Engineer: The target is a cytoplasmic protein from Fictibacillus macauensis ZFHKF-1, possibly just one domain of it.

Target sequence: MSFEQEMNTMYQEIAEKVHEIIPVEWERFYFYDNITDDGADIYFFFNTIENPDIYIYSVDLRTKKMVPLNKYKVNYIELYFLSEKLRDIFKKHKQELWYSFTMIVERSGKFKLHYDYTNWDATDYDPSARLMLWEYKYLGAAPTDEDDKEIVEQYLKEYPHNPI

Starting binder, an 82-residue minibinder: MEEDETLSLESYKRFLKALRKKRDEYGIISVNPLDIEPDIDDDGNPYVSFVVRAKDKDGNVAYYYWKMYDDELYLEKREDIR

Here is the predicted structure of the unmutated complex.
């Protein structure tokens, strides 16, 4: 099977899993993972058809008790396995390895993908900064305090191509 | 006063900022939140509990069980993975 065929299979499997996890009629979701040999940071944001201007953080499925804790943990583990398989396809085909990836999926089936080849664990950008920068880029969430504003300015200066 | 609709994301962002302040002590460089739950202790003081999978600067991966009172973190338990 070609590299492109294997990638497209994995994109579909990830999207189908996220669709299965979301318990309501959604319009668009943003899926993110940062995965290394040591672990992963995985989340998604989705809107609903009823409230398309509001994005819901995937952890809220648990904190608002929309799913039981055991189901939430299983869902995370399954997404983790799919993300590892996607990264392993890049290894198998000797492609450059990304550290994180964002997938944007619309209910119509349209999607966009973005690979980030930056090892953020090796930088001074901590988990707080990374989440804020991701939300700024993908969700348009402006920084709310002076430290975050300075981080955005520093980030865009150091990485003018905005690799997140 | 309950901030139900934004509690988990806002609480998680406050948690990540509190981890930044503790970076000399714990050195956590990546985090995956597994559970976030607001609660009240036996004395009636509100807190938020966080269960996270995290990697430190030495490459160790563990489950960390935190309680956050206001913006102060208290580590309750650590379960090493590798």
């Amino acid at each position: 099977m070609s590299f492109e065929q294997e990638m497209n299979t994995m994109y579909q499997e990830i999207a189908e899993k996220v669709h299965e996890i979301i318990p309501v009629e959604w319009e668009r979701f943003y899926f993110y993972d940062n995965i290394t040999d040591d672990g992963a940071d995985i989340y998604f944001f989705f809107n609903t058809i009823e409230n398309p201007d509001i994005y819901i953080y995937s952890v809220d499925l648990r904190t608002k008790k929309m799913v039981p804790l055991n189901k939430y943990k299983v869902n995370y583990i399954e997404l983790y396995f799919l993300s590892e398989k996607l990264r392993d396809i890049f290894k198998k085909h000797k492609q450059e390895l990304w550290y994180s990836f964002t997938m944007i999926v619309e209910r119509s089936g349209k999607f966009k993908l973005h690979y980030d080849y930056t090892n953020w664990d090796a930088t001074d950008y901590d988990p707080s900064a990374r989440l804020m920068l991701w939300e700024y880029k993908y969700l348009g969430a402006a920084p709310t305090d002076e430290d975050d504003k300075e981080i955005v300015e520093q980030y865009l200066k150091e990485y003018p191509h905005n690799p997140i | 006063m309950e901030e139900d609709e934004t509690l988990s994301l806002e609480s998680y962002k406050r948690f990540l900022k509190a981890l930044r302040k503790k970076r000399d002590e714990y050195g956590i460089i990546s985090v995956n939140p597994l559970d976030i739950e607001p609660d009240i202790d036996d004395d009636g003081n509100p807190y938020v509990s966080f269960v996270v999978r995290a990697k430190d600067k030495d490459g160790n991966v563990a489950y960390y069980y935190w309680k956050m009172y206001d913006d102060e973190l208290y580590l309750e338990k650590r379960e090493d993975i590798r």

What is the site like?

Analyst: It mixes greasy patches, including target Tyr57, Val59, Pro127 and Leu131, with many acidic residues, including Asp38, Asp121, Asp126 and Asp148. The binder meets it with its first helix and its strands. All structures and binding changes here are computed predictions, not laboratory measurements.

Engineer: What do E3L and S8A do?

Analyst: The modelled interface improves greatly. Binder position 3, in a loop, has no lasting target contact either way. In the helix, Ala8 gives up serine's hydrogen bonds to target Asp60 and Thr63 but still rests against Thr63. Binder Tyr12 gains target Val59, and binder Arg20 gains a salt bridge to target Asp148. Alanine may settle the helix better, though neither mutation is isolated. This mutant becomes the current lead.

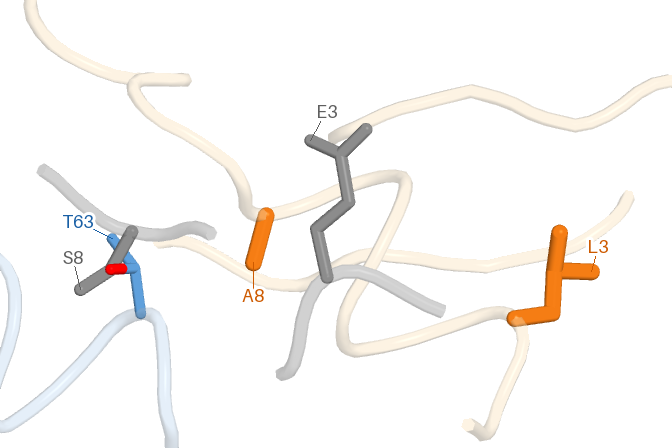
S8A and E3L with target Thr63, old binder overlaid on the new pose; old side chains are gray, new ones orange and target residues blue. In every panel, a dashed line is a polar contact in that particular model; some don't hold up in repeat predictions, and the text doesn't count them.

Engineer: How about R20H with I29G?

Analyst: The modelled interaction gets weaker. Binder Arg20 forms salt bridges with target Asp126 and Asp148, whereas the shorter, mostly neutral histidine just leans on Asp126 and Pro127. In the first strand, Gly29 loses isoleucine's contact with target Asp121 and its backbone hydrogen bond to Arg130. The pose shifts, and either loss could be responsible.

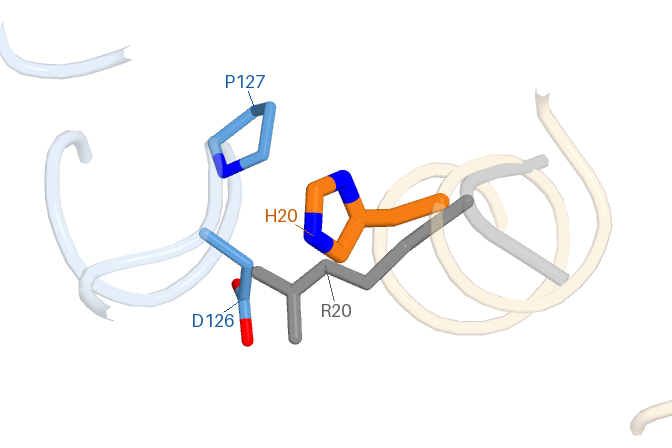
R20H with target Asp126 and Pro127, old binder overlaid on the new pose.

Engineer: And N32S with D70G?

Analyst: Predicted affinity is essentially unchanged, so the current lead stays. Like asparagine, binder Ser32 hydrogen-bonds to target Tyr76 and the Ala40 backbone, so a smaller side chain seems sufficient. Binder loop position 70 has no steady contact before or after.

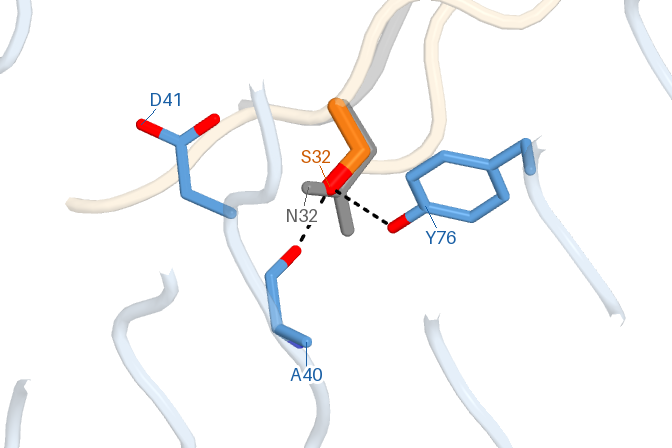
N32S with target Ala40, Asp41 and Tyr76.

Engineer: What if R20H comes with K55Q?

Analyst: That is expected to hurt badly. Binder His20 again lacks arginine's salt bridges. In the second strand, Lys55 bridges target Asp38 and Asp121, but neutral glutamine only grazes Asp38 and Gly39. The pose moves, plausibly because two separate acidic patches lose their positive partners together.

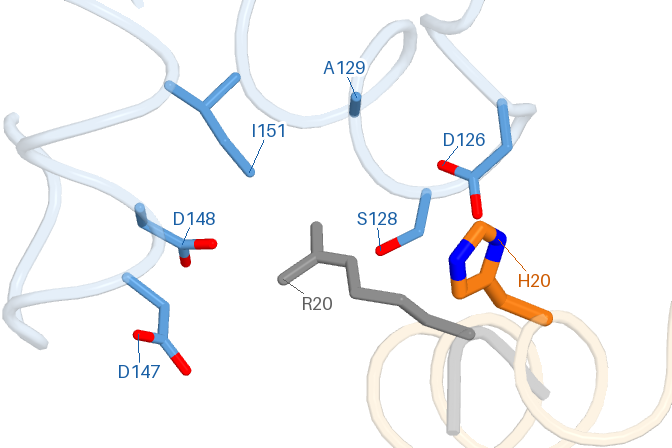
R20H with target Asp126, Ser128 and Asp148.

Engineer: What happens with R23P and N32K?

Analyst: Predicted affinity decreases sharply. Binder Arg23 touches target Asp126 and hydrogen-bonds to the Asp124 backbone; proline does neither and may distort the helix. Binder Lys32 lies against target Tyr76 without asparagine's hydrogen bonds, and may be too long for the spot. Their effects cannot be separated.

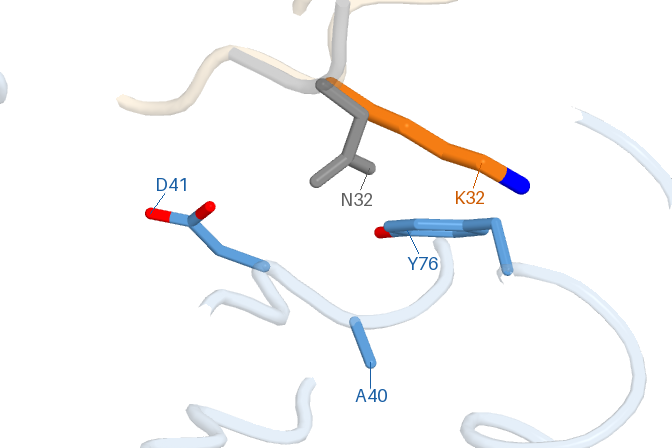
N32K with target Ala40, Asp41 and Tyr76.

Engineer: What about Y12F and R53T?

Analyst: The modelled interface holds about level. Binder Phe12 keeps tyrosine's contacts with target Tyr57 and Val59, suggesting the hydroxyl is dispensable. Binder Thr53, in the second strand, drops arginine's hydrogen bond to the target's Asp38 backbone at no evident cost. Neither is kept.

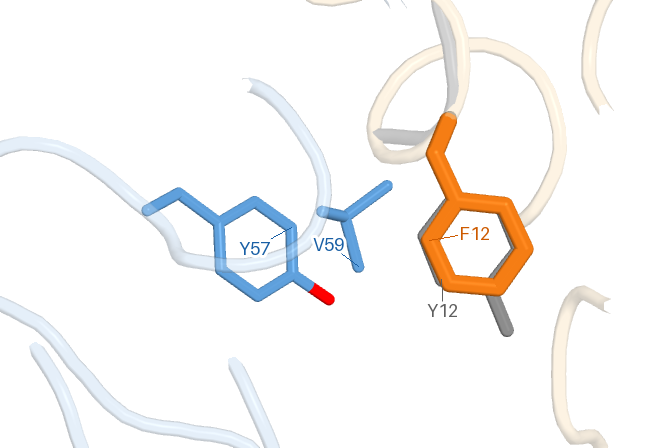
Y12F with target Tyr57 and Val59.

Engineer: How do L16Q and E37Y fare?

Analyst: The modelled interface deteriorates severely, leaving no reliable pose from which to read new contacts. In the current lead, Leu16 on the helix sits against target Pro127 and Ser128, and Glu37 on the first strand pairs with target Arg62 and Lys65. Glutamine makes a greasy contact polar and tyrosine removes a charge; either might matter.

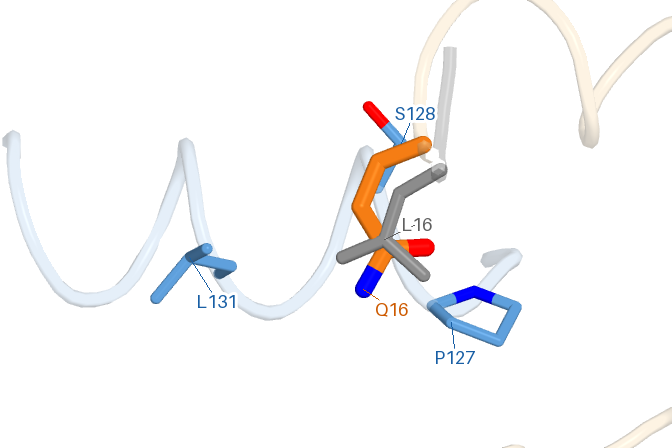
L16Q overlaid on the earlier pose, with target Pro127, Ser128 and Leu131.

Engineer: And Y12H with R23M?

Analyst: Predicted affinity decreases steeply, and the binder's placement is uncertain. Histidine is more polar than binder Tyr12 or its phenylalanine substitute, so it may suit target Tyr57 and Val59 poorly. Methionine also removes binder Arg23's charge beside target Asp126, so the cause is unresolved.

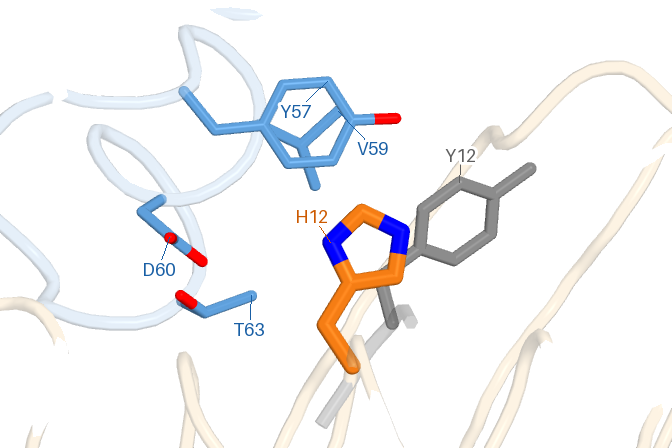
Y12H overlaid on the earlier pose, with target Tyr57 and Val59.

Engineer: What comes of L34Q and E37T?

Analyst: The modelled interaction stays much the same, and neither is kept. Binder position 34, in the first strand, only brushes target Leu69, Tyr72 and Lys73 with either side chain. Binder Thr37 loses the salt bridges to target Arg62 and Lys65, which therefore seem optional. That points toward L16Q in the earlier pair, though tyrosine's bulk at 37 remains a possible cause.

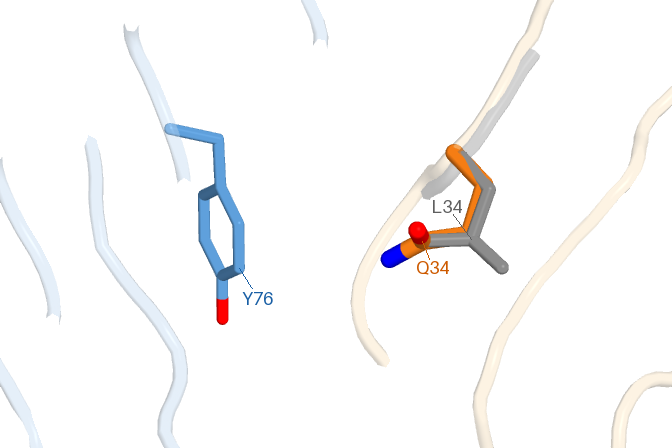
L34Q with target Tyr76.

Engineer: What do L16A and R20V do?

Analyst: The modelled interaction gets far weaker, with no trustworthy pose. Alanine offers less surface than binder Leu16 to cover target Pro127, and valine cannot replace binder Arg20's salt bridges to target Asp126 and Asp148. The helix probably loses two neighboring footholds.

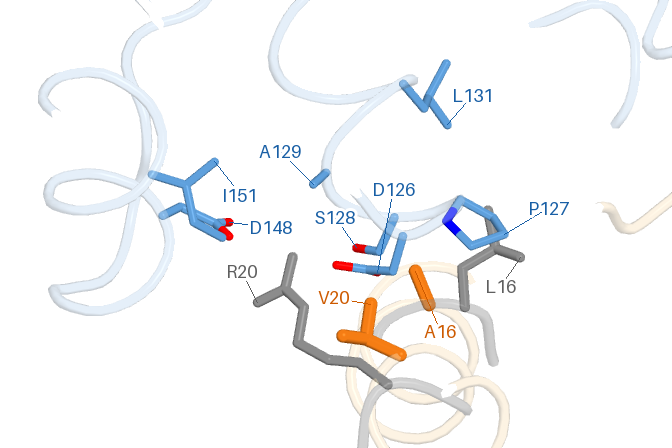
R20V and L16A overlaid on the earlier pose, with target Asp126, Pro127 and Asp148.

Engineer: How about V31K and R82D?

Analyst: They are expected to hurt considerably. Binder Val31, in the first strand, touches target Pro127. Lysine instead reaches target Asn34, Gly39 and Ala40 and forms a salt bridge with Asp121, but sits near the like-charged Arg130. At the binder's C-terminus, Asp82 loses arginine's salt bridge to target Asp38. The new pairing apparently cannot offset the losses and possible repulsion.

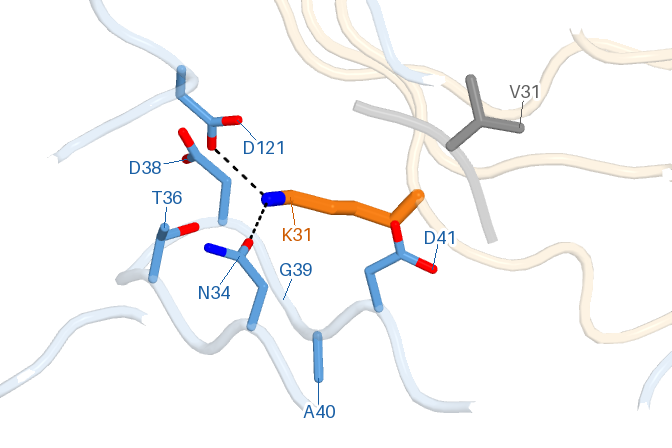
V31K with target Asn34, Gly39, Ala40 and Asp121.

Engineer: And L16M with I29Y?

Analyst: Predicted affinity decreases greatly, and no dependable pose emerges. Methionine is still greasy but may lack binder Leu16's branched fit against target Pro127 and Ser128. Tyrosine may be too bulky where binder Ile29 meets target Asp121 and Arg130. Both explanations are tentative.

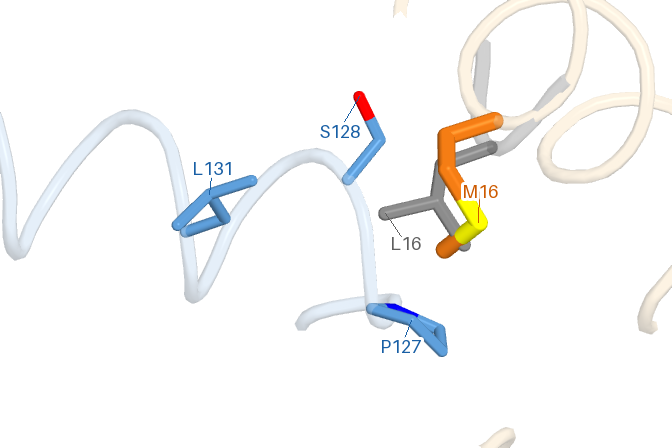
L16M overlaid on the earlier pose, with target Pro127, Ser128 and Leu131.

Engineer: What happens with N32A and P33L?

Analyst: The modelled interaction gets stronger. Binder Ala32 trades the hydrogen bonds to target Ala40 and Tyr76 for contact with Asp41, so those bonds appear unnecessary. Binder Leu33 nestles against target Val59, which proline only skims. The helix contacts rearrange too: binder Ala8 gains target Tyr57, Val59 and a backbone hydrogen bond to Asp60, while binder Tyr12 leaves Tyr57 and Val59 for Leu131. Better nonpolar packing is a plausible reason, but the credit belongs to the pair. This mutant is now the current lead.

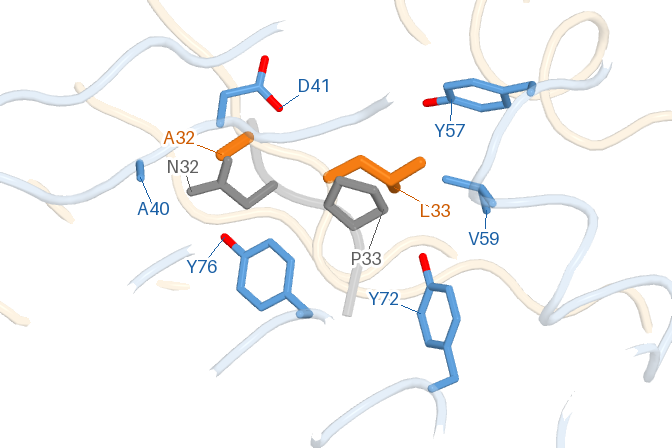
N32A and P33L with target Asp41, Val59 and Tyr76.

Engineer: What about Y12V and R20S?

Analyst: The modelled interface deteriorates markedly, and the binder adopts a different pose. Binder Val12 touches target Glu4 rather than Leu131, while Ser20 loses arginine's salt bridge to target Asp126 and finds no steady partner. Shortening both side chains probably unmoors the helix.

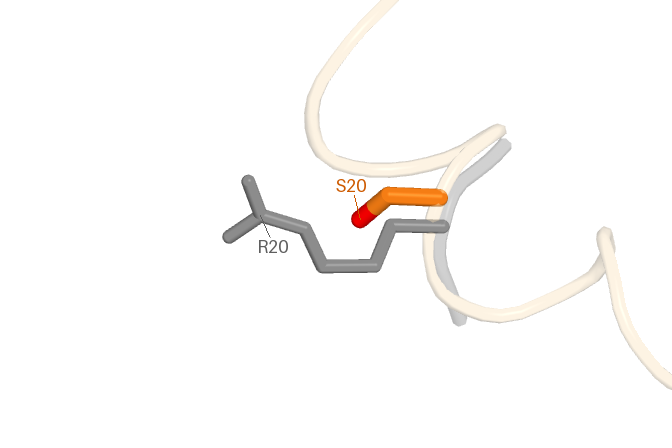
R20S, old binder overlaid on the new pose, with no target residue close enough to draw.

Engineer: And E5Y with R53K?

Analyst: Predicted affinity hardly moves, so the current lead stands. Binder Glu5, in a loop, only grazes target Lys64, and tyrosine makes no lasting contact. Binder Lys53 keeps arginine's hydrogen bond to the target's Asp38 backbone, though it loses Gly39.

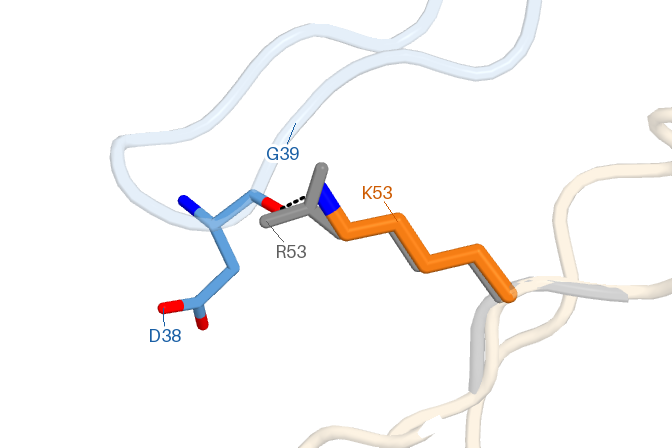
R53K with target Asp38 and Gly39.

Engineer: Which design is best overall?

Analyst: The one carrying E3L, S8A, N32A and P33L. Its modelled interface is confident and much improved over the start.

Final sequence: MELDETLALESYKRFLKALRKKRDEYGIISVALLDIEPDIDDDGNPYVSFVVRAKDKDGNVAYYYWKMYDDELYLEKREDIR

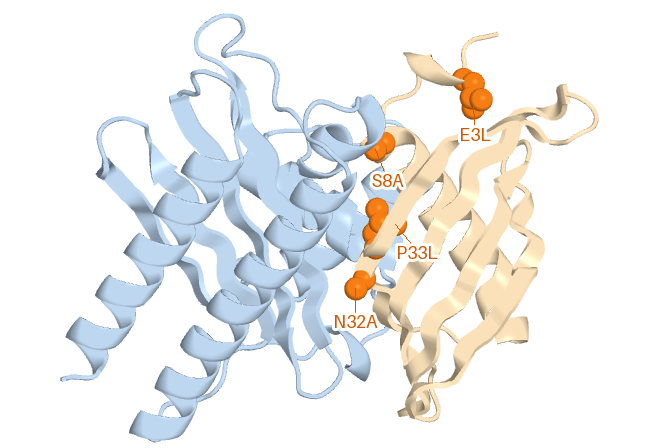
The whole final complex, target pale blue and binder pale orange, with side chains that differ from the start as orange spheres.

Engineer: So what does this target want from a binder?

Analyst: The predictions favor a nonpolar core flanked by positive charges, though paired mutations make individual roles inferences. On the binder, that means small residues at 8 and 32, tyrosine or phenylalanine at 12, Leu33 against target Val59, Leu16 and Val31 against target Pro127, and Ile29 beside target Asp121. Binder Arg20 pairs with target Asp126, while binder Lys55 and Arg82 serve the target's Asp38 and Asp121 patch. Binder Lys13 and Lys17 also form salt bridges but are never varied.

Binder positions 5, 34, 53 and 70 tolerate the changes tried, as does 37 with threonine. The predictions argue against removing the charges at binder positions 20, 55 and 82, replacing Leu16, Arg23 or Ile29, shrinking the aromatic side chain at 12, or putting lysine at 31 or 32.